# Antibody substitutions at the surface of a bacterial pyridoxamine 5'-phosphate oxidase

The target was a bacterial pyridoxamine 5'-phosphate oxidase, possibly a single domain of it. Its site comprised a helix near the N-terminus and, beside it, two strands joined by a loop, a surface rich in acidic side chains. The binder was an antibody Fv. Nothing here was measured: the structures were predicted, and every verdict on binding rested on a computed assessment of their interfaces.

Target sequence: MAEDELAKFLGQGPTGAICVVDADGQLLALPVRVVDFDTATIDVAVDGLNGDATQRAEVRACVVADTFTAYRDIRGVILQGKVTWPPAPDEAATLTVSRTLTFSFANA

Starting antibody: VH: EVQLVESGGGLVQPGGSLRLSCAASGFTISDSFIHWVRQSPGKGLEWVARILVQSGATRYADSVKGRFTISADTSKNTAYLQMNSLRAEDTAIYYCSRSDIGYYGYLEYWGQGTLVTVSS VL: DIQMTQSPILLSASVGDRVTITCRASQDISKYVAWYQQRTNGSPRLLIYSSDTLESGVPSRFSGSRSGTDFTLTISSLQPEDEADYYCQQYYSTPLTFGAGTKVEIK

A model of the two together, with the target as the first chain:
Amino acid sequence: MAEDELAKFLGQGPTGAICVVDADGQLLALPVRVVDFDTATIDVAVDGLNGDATQRAEVRACVVADTFTAYRDIRGVILQGKVTWPPAPDEAATLTVSRTLTFSFANA
Amino acid sequence: EVQLVESGGGLVQPGGSLRLSCAASGFTISDSFIHWVRQSPGKGLEWVARILVQSGATRYADSVKGRFTISADTSKNTAYLQMNSLRAEDTAIYYCSRSDIGYYGYLEYWGQGTLVTVSS
Amino acid sequence: DIQMTQSPILLSASVGDRVTITCRASQDISKYVAWYQQRTNGSPRLLIYSSDTLESGVPSRFSGSRSGTDFTLTISSLQPEDEADYYCQQYYSTPLTFGAGTKVEIK
Repeated sequence: MAEDELAKFLGQGPTGAICVVDADGQLLALPVRVVDFDTATIDVAVDGLNGDATQRAEVRACVVADTFTAYRDIRGVILQGKVTWPPAPDEAATLTVSRTLTFSFANA
Repeated sequence: EVQLVESGGGLVQPGGSLRLSCAASGFTISDSFIHWVRQSPGKGLEWVARILVQSGATRYADSVKGRFTISADTSKNTAYLQMNSLRAEDTAIYYCSRSDIGYYGYLEYWGQGTLVTVSS
Repeated sequence: DIQMTQSPILLSASVGDRVTITCRASQDISKYVAWYQQRTNGSPRLLIYSSDTLESGVPSRFSGSRSGTDFTLTISSLQPEDEADYYCQQYYSTPLTFGAGTKVEIK
């Protein structure tokens, strides 16, 4: 997926999940929707975020977002980096992106 | 032909309000970041705000947070800057500009500007 | 906030001269620099984006380059119509920030 295609995909507000390792060393996955971005970051609305999570330090995170409806193909992105949690649960978290992977099911 | 036309500038007293408009033609703003950039009489360019029109998400310079609101009306292909609690340092020429969503951040198209003067 | 330190502030040169304007970013911003020209009484006009990519319709005497956090706009042979103010701008992250500008004058 080219850089301009990635930006257009993110602009559609795709949904997915954010994955982190919690304080107990367990994987935690929460639903997200992409709400904003710039060159270096994405902002995601995180569903199910509680007060403990919003007071946590910046942690490594992975966001997976996809869509099935745009072209009848499965397309998505995997964004890796560090998440800064919002000051309140109804605000967006910010992922500072260090690595981007894209995927699609090719339908030849 | 891509065009951006700013309007709504004028003279206003400190503490007053103005609403600037940016009418776009030749492209659909729904595929855009729309920015406001101002240039003070000292010729400095300062980015003010932008909106990702598709989502409605906004970002602001610290100097205007809480006082200015950027918005867009896709049915009119127009963006707005609501400026409240105006100060003398807000005096500037205000430009709207567009970056394509695929190439966010550089400002390919600029309007002619509209002058805002904040003075007693 | 990312600062863009632009130099020189004023540059006086003759028609035909090679002109170089520089900007230094306060941090790594990758290639995400644009250059603008603003003639007297005009709006800014995009010349270069992605540090070195010429915008459509811009004369080929304009070029851009990057070395680390140092960015350069070059006019290979200055023309009378190039008399203007020039600005660099980073678009790596918001707030978007501009250099202070370089006034280019014809001797």

Numbering runs sequentially along each chain. H: and L: mark the heavy and light chains, and residues without a prefix belong to the target. Each mutant was made from, and compared with, the best design so far, called the baseline.

Mutant 1. H:F33W + H:I101V changed two residues that rested on Phe37: H:Phe33 in CDR-H1, and H:Ile101 in CDR-H3, which also touched Lys8. In the prediction, the mutant looked like a better binder than the starting design, and it became the baseline. H:Trp33 stayed against Phe37 and added a hydrogen bond to Asp36, while H:Val101 lay against Gly11. Tryptophan offers both an aromatic face and an NH donor, which plausibly suited this spot, though either substitution could have supplied the gain.

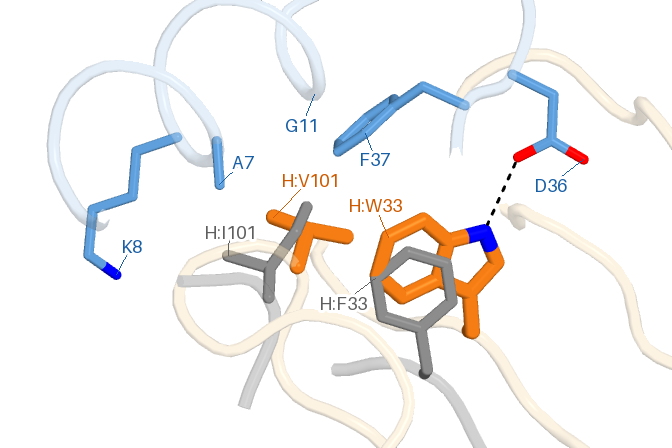
H:I101V + H:F33W near Lys8, Gly11, Asp36 and Phe37, with old side chains in gray, new ones in orange and target residues in blue. Only one of the repeated predictions is pictured each time, with dashes for its possible hydrogen bonds; the description keeps to bonds found in a majority of the models.

Mutant 2. H:S55T altered a CDR-H2 serine that touched Val35 and hydrogen-bonded to its backbone. The model said the substitution strengthened the interface, so it was carried forward. Threonine kept both interactions, although hydrogen bonds from H:Arg59 to Thr41 and from H:Thr94's light-chain namesake position, L:Thr94, to Asp38 were lost. The contacts did not explain the gain; perhaps the branched side chain held its hydroxyl more steadily.

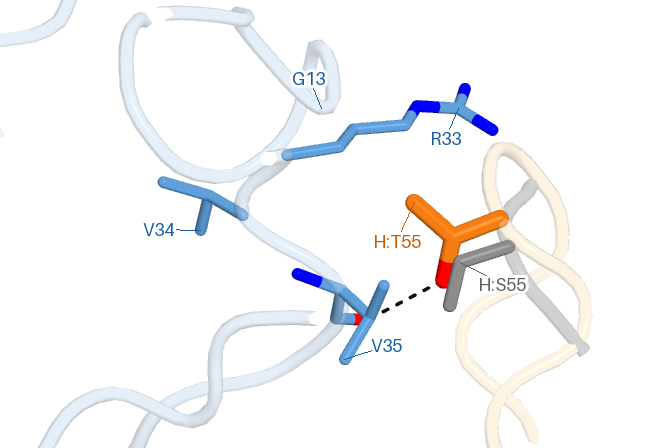
H:S55T beside Arg33, Val34 and Val35.

Mutant 3. H:R59S + L:S93H replaced a CDR-H2 arginine that formed salt bridges with Asp36, Asp38 and Asp43, and a CDR-L3 serine that only grazed Asp38. The predicted outcome was a large loss of binding. H:Ser59 managed a hydrogen bond to Asp36, and L:His93 bonded to Asp38 and touched Thr41. These probably could not replace a positive charge among clustered carboxylates, although neither substitution was tested alone.

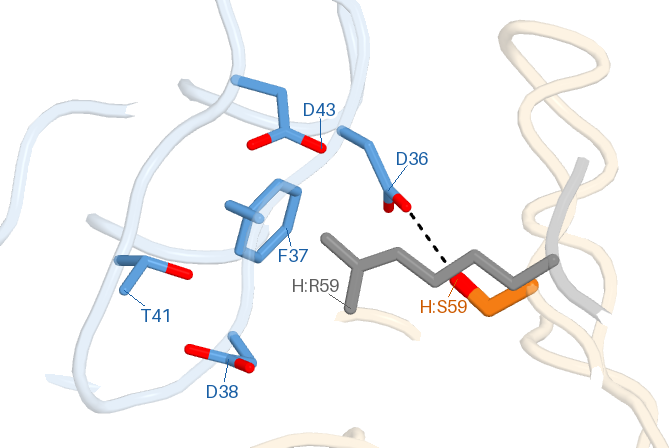
H:R59S facing Asp36, Asp38 and Asp43.

Mutant 4. H:T55Y + L:Y92K changed the threonine on Val35 and a CDR-L3 tyrosine that lay against Ala40 and hydrogen-bonded to Thr39 through its backbone. The mutant's predicted grip on the target loosened greatly. It could not be placed with confidence, so its contacts were unknown. Tyrosine may have been too bulky so close to the strand, or lysine a poor cover for Ala40.

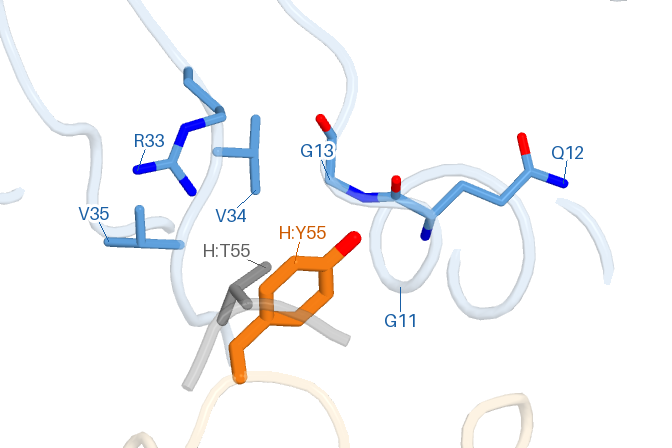
H:T55Y with Gln12, Gly13, Arg33 and Val35.

Mutant 5. H:T55S + L:K31D restored the serine next to Val35 and reversed the charge of a CDR-L1 lysine that had paired with Glu3. According to the prediction, this made the antibody worse at holding the target. H:Ser55 kept the Val35 contacts, but L:Asp31 made no lasting contact. Serine had already fared worse than threonine, and losing the salt bridge probably added to the cost.

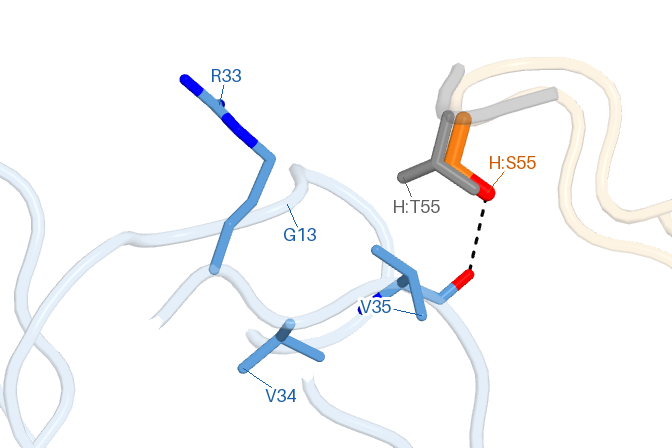
H:T55S next to Gly13, Arg33 and Val35.

Mutant 6. H:A57V + H:R59N enlarged a CDR-H2 alanine that sat against Val35 and Asp36, and removed the arginine bridging the aspartates. The mutant looked like a far worse binder in the prediction, which found no reliable placement for it. Asparagine lacks arginine's charge and reach, and valine may have crowded the strand; the two effects could not be separated.

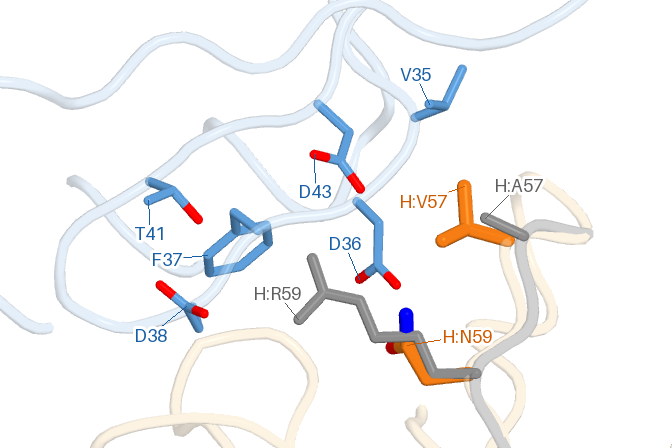
H:R59N + H:A57V laid onto the baseline's pose, with Val35, Asp36, Asp38 and Asp43.

Mutant 7. H:T55S + L:S93D again swapped the threonine on Val35, this time along with the serine at the edge of Asp38. The model said the pair greatly weakened the interface. H:Ser55 kept its hydrogen bond but no longer nestled against Val35, and L:Asp93 put a negative charge close to Asp38. Repulsion between the carboxylates likely compounded the return to serine.

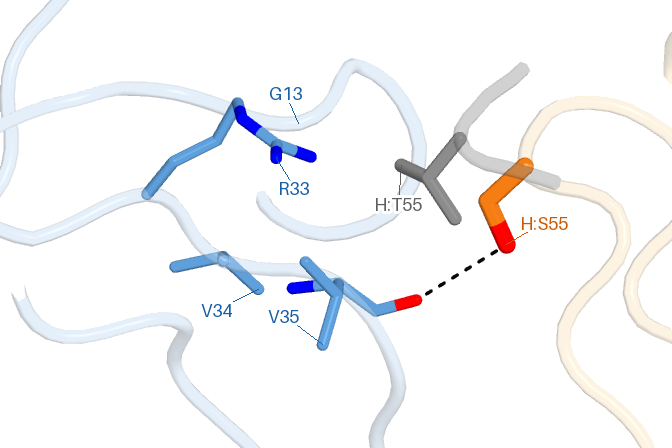
H:T55S alongside Arg33, Val34 and Val35.

Mutant 8. H:R50Y + L:T94N replaced a CDR-H2 arginine that paired with Asp36 and bonded to the Phe37 backbone, and a CDR-L3 threonine that lightly touched Asp38. The computed outcome was a loss of binding. H:Tyr50 lay against Asp36 and hydrogen-bonded to it, L:Asn94 remained marginal, and H:Arg59 lost its salt bridge to Asp38. A neutral hydroxyl was probably only a partial substitute for arginine.

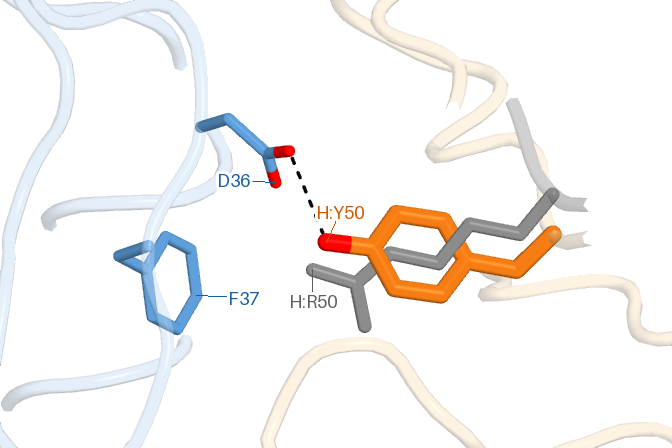
H:R50Y with Asp36 and Phe37.

Mutant 9. H:Y104H changed a CDR-H3 tyrosine that spanned the site, touching Glu3 and Ala7 in the helix as well as Phe37, Asp38 and Thr39. The modelled grip loosened sharply. Histidine kept the latter group of contacts but lost the helix, and the bond from H:Trp33 to Asp36 disappeared. The smaller ring apparently could not bridge both parts of the site.

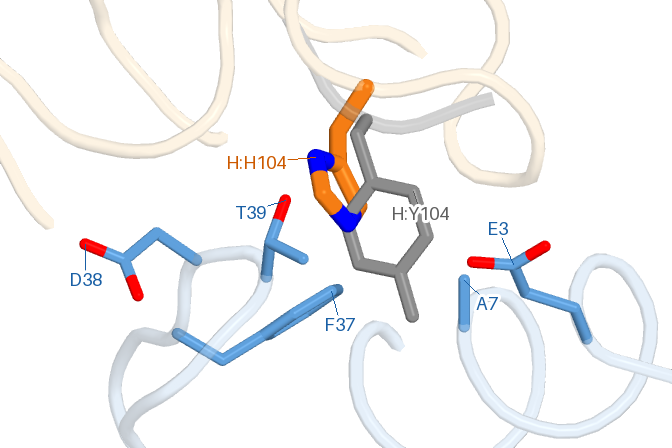
H:Y104H among Glu3, Ala7, Phe37, Asp38 and Thr39.

Mutant 10. H:Y104Q put a flexible amide in place of the same tyrosine between helix and loop. According to the prediction, it left the antibody worse at holding the target. Glutamine touched only Thr39, again suggesting that tyrosine's broad reach mattered. The contacts did not explain why glutamine cost less than histidine.

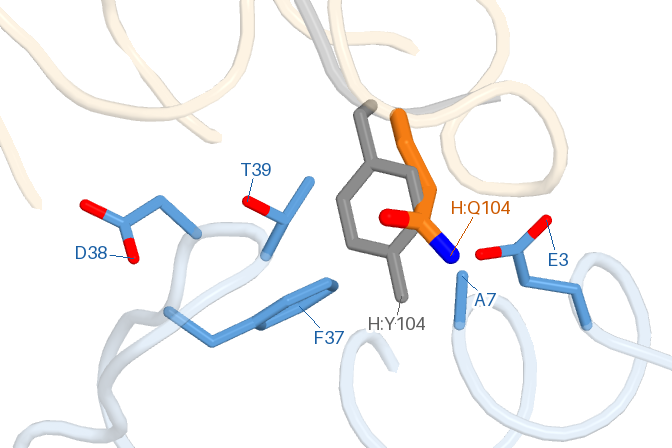
H:Y104Q with Glu3, Ala7, Phe37 and Thr39.

Mutant 11. H:W33F + L:K31D replaced the tryptophan on Asp36 and Phe37 and the lysine paired with Glu3. This mutant looked, by prediction, like a worse binder than the baseline. H:Phe33 still met Phe37 but had no donor for Asp36, and L:Asp31 again found no stable partner. Each substitution removed a polar interaction, so either or both may have been responsible.

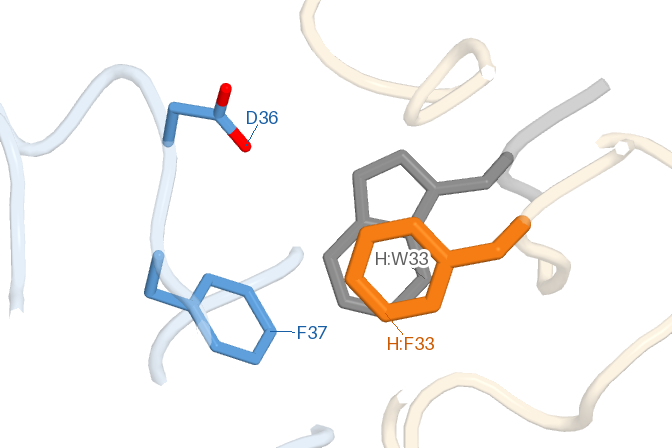
H:W33F beside Asp36 and Phe37.

Mutant 12. H:Y104H + L:Y92G changed both the tyrosine spanning the site and the one on Thr39 and Ala40. The model said the interface was much weakened. H:His104 hydrogen-bonded to Thr39 but again missed the helix, while L:Gly92 only brushed Thr39. Histidine alone had already caused a large predicted loss, so the cost of the glycine remained unclear.

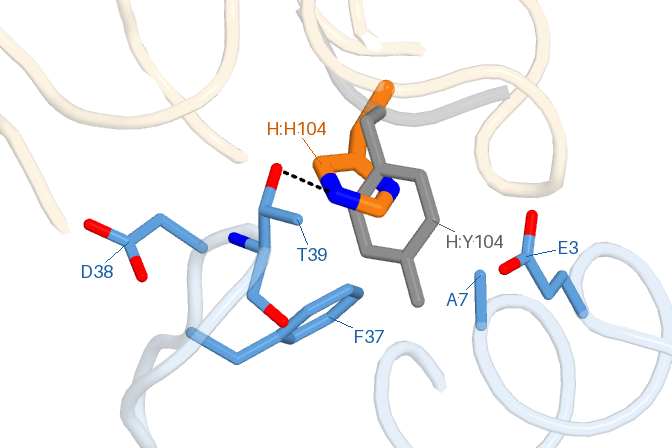
H:Y104H with Glu3, Ala7, Phe37, Asp38 and Thr39.

Mutant 13. H:R59W + L:Y92F exchanged the arginine at the aspartate cluster for a large neutral ring and took the hydroxyl off the tyrosine by Ala40. The outcome was a large predicted loss of binding, with no trustworthy pose. Since phenylalanine is a conservative replacement, the missing arginine was the likelier cause, though this was not isolated.

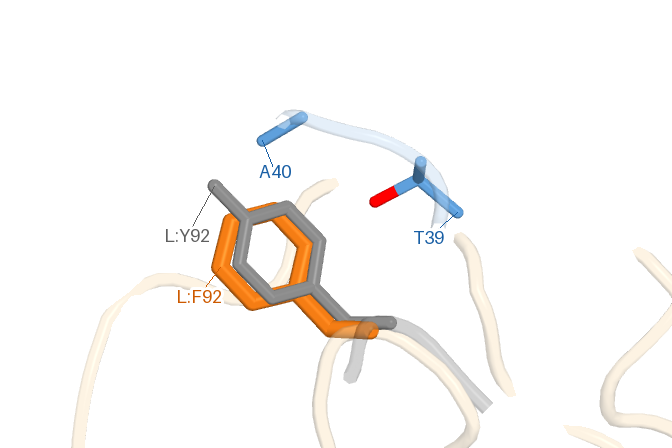
L:Y92F laid onto the baseline's pose, beside Thr39 and Ala40.

Mutant 14. L:Y32P replaced a CDR-L1 tyrosine that hydrogen-bonded to Glu3 and leaned on Thr39. The predicted grip loosened considerably. Proline still touched Thr39, but the bond to Glu3 went, as did the contacts of L:Lys31 and H:Tyr104 with that glutamate. Proline lacks a donor and restricts the backbone, so it may have unsettled the whole group around Glu3.

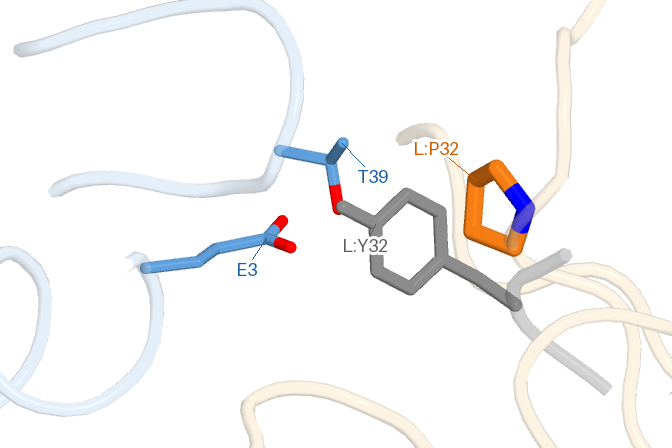
L:Y32P near Glu3 and Thr39.

Mutant 15. H:A57G + H:Y103G removed the methyl group lying against Val35 and Asp36, and a CDR-H3 tyrosine that had no persistent target contact. According to the prediction, the pair made the antibody better at holding the target, and this became the baseline. H:Gly57 only skimmed the strand and H:Gly103 stayed unengaged, but H:Arg59 gained contact with Phe37 and a bond to Thr41, while H:Tyr104 bonded to the Glu3 backbone. The glycines may have let their neighbours settle closer, though neither could be credited alone.

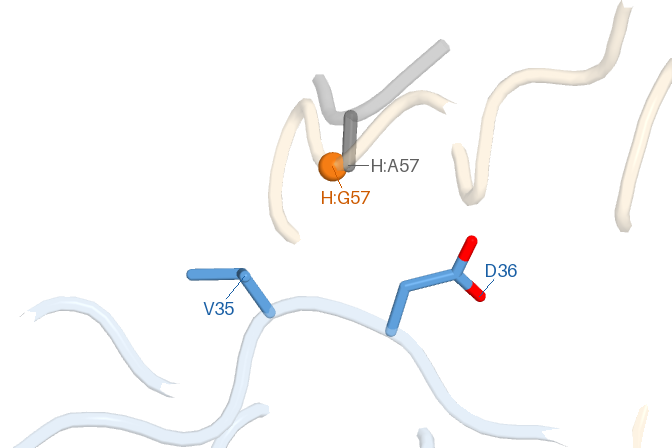
H:A57G next to Val35 and Asp36.

Mutant 16. H:W33Q replaced the tryptophan that bonded to Asp36 and rested on Phe37. The mutant looked like a far worse binder than the new baseline in the model. Glutamine made no sustained contact, and H:Tyr104 lost its bond to the Glu3 backbone. A donor alone was evidently not enough; the rigid ring probably both covered Phe37 and positioned the NH.

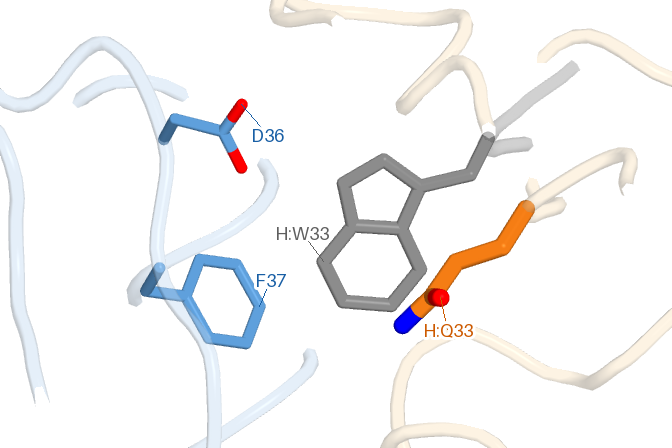
H:W33Q with Asp36 and Phe37.

Mutant 17. H:R50K + H:R59E changed the arginine on Asp36 and the Phe37 backbone, and the one engaging the aspartate cluster, Phe37 and Thr41. The model said this severely weakened the interface, and it gave no dependable pose. Glutamate would be expected to repel the aspartates, so the result said little about whether lysine could serve at H:50.

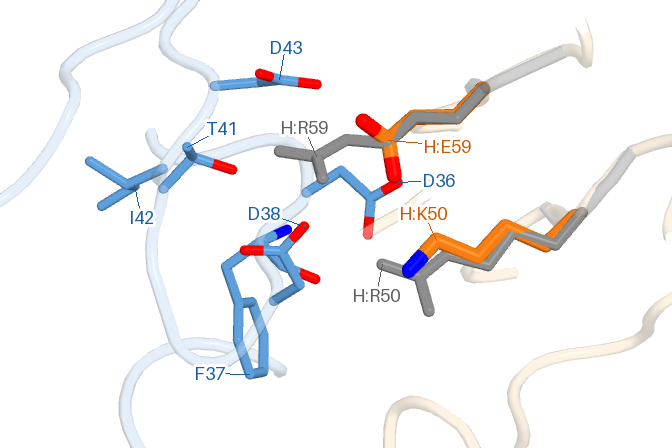
H:R59E + H:R50K laid onto the baseline's pose, facing Asp36, Phe37, Asp38 and Asp43.

The best design overall was mutant 15, which carried H:F33W + H:S55T + H:A57G + H:I101V + H:Y103G. It was predicted to bind far better than the starting antibody, with a confidently modelled interface.

Final antibody: VH: EVQLVESGGGLVQPGGSLRLSCAASGFTISDSWIHWVRQSPGKGLEWVARILVQTGGTRYADSVKGRFTISADTSKNTAYLQMNSLRAEDTAIYYCSRSDVGGYGYLEYWGQGTLVTVSS VL: DIQMTQSPILLSASVGDRVTITCRASQDISKYVAWYQQRTNGSPRLLIYSSDTLESGVPSRFSGSRSGTDFTLTISSLQPEDEADYYCQQYYSTPLTFGAGTKVEIK

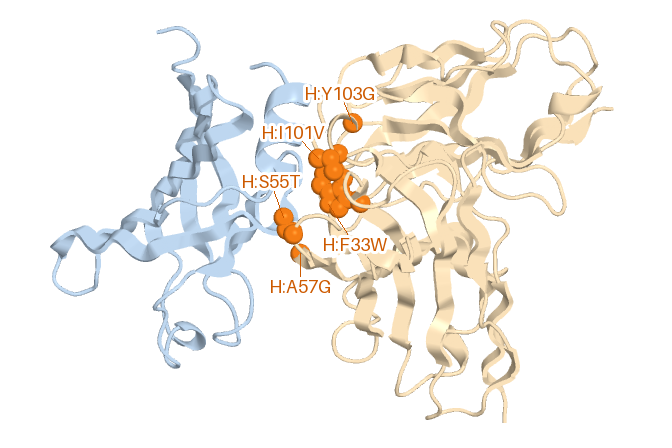
The whole final complex, with the target in pale blue, the antibody in pale orange and side chains that differ from the start as orange spheres.

The predictions favored positive charge facing the target's aspartates: arginine at H:59 for Asp36, Asp38 and Asp43, and at H:50 for Asp36 and the Phe37 backbone. Every mutant lacking either fared worse, although each carried a second substitution. The clearest single-substitution evidence favored tryptophan at H:33 for Asp36 and Phe37, tyrosine at H:104 to join helix and loop, tyrosine at L:32 for Glu3, and threonine at H:55 for Val35. Paired substitutions gave weaker support to lysine at L:31, tyrosine at L:92, valine at H:101 and glycine at H:57 and H:103. The predictions argued against acidic side chains near Glu3 or the aspartates, against smaller replacements for the central aromatic residues, against proline at L:32 and, more tentatively, against added bulk beside Val35.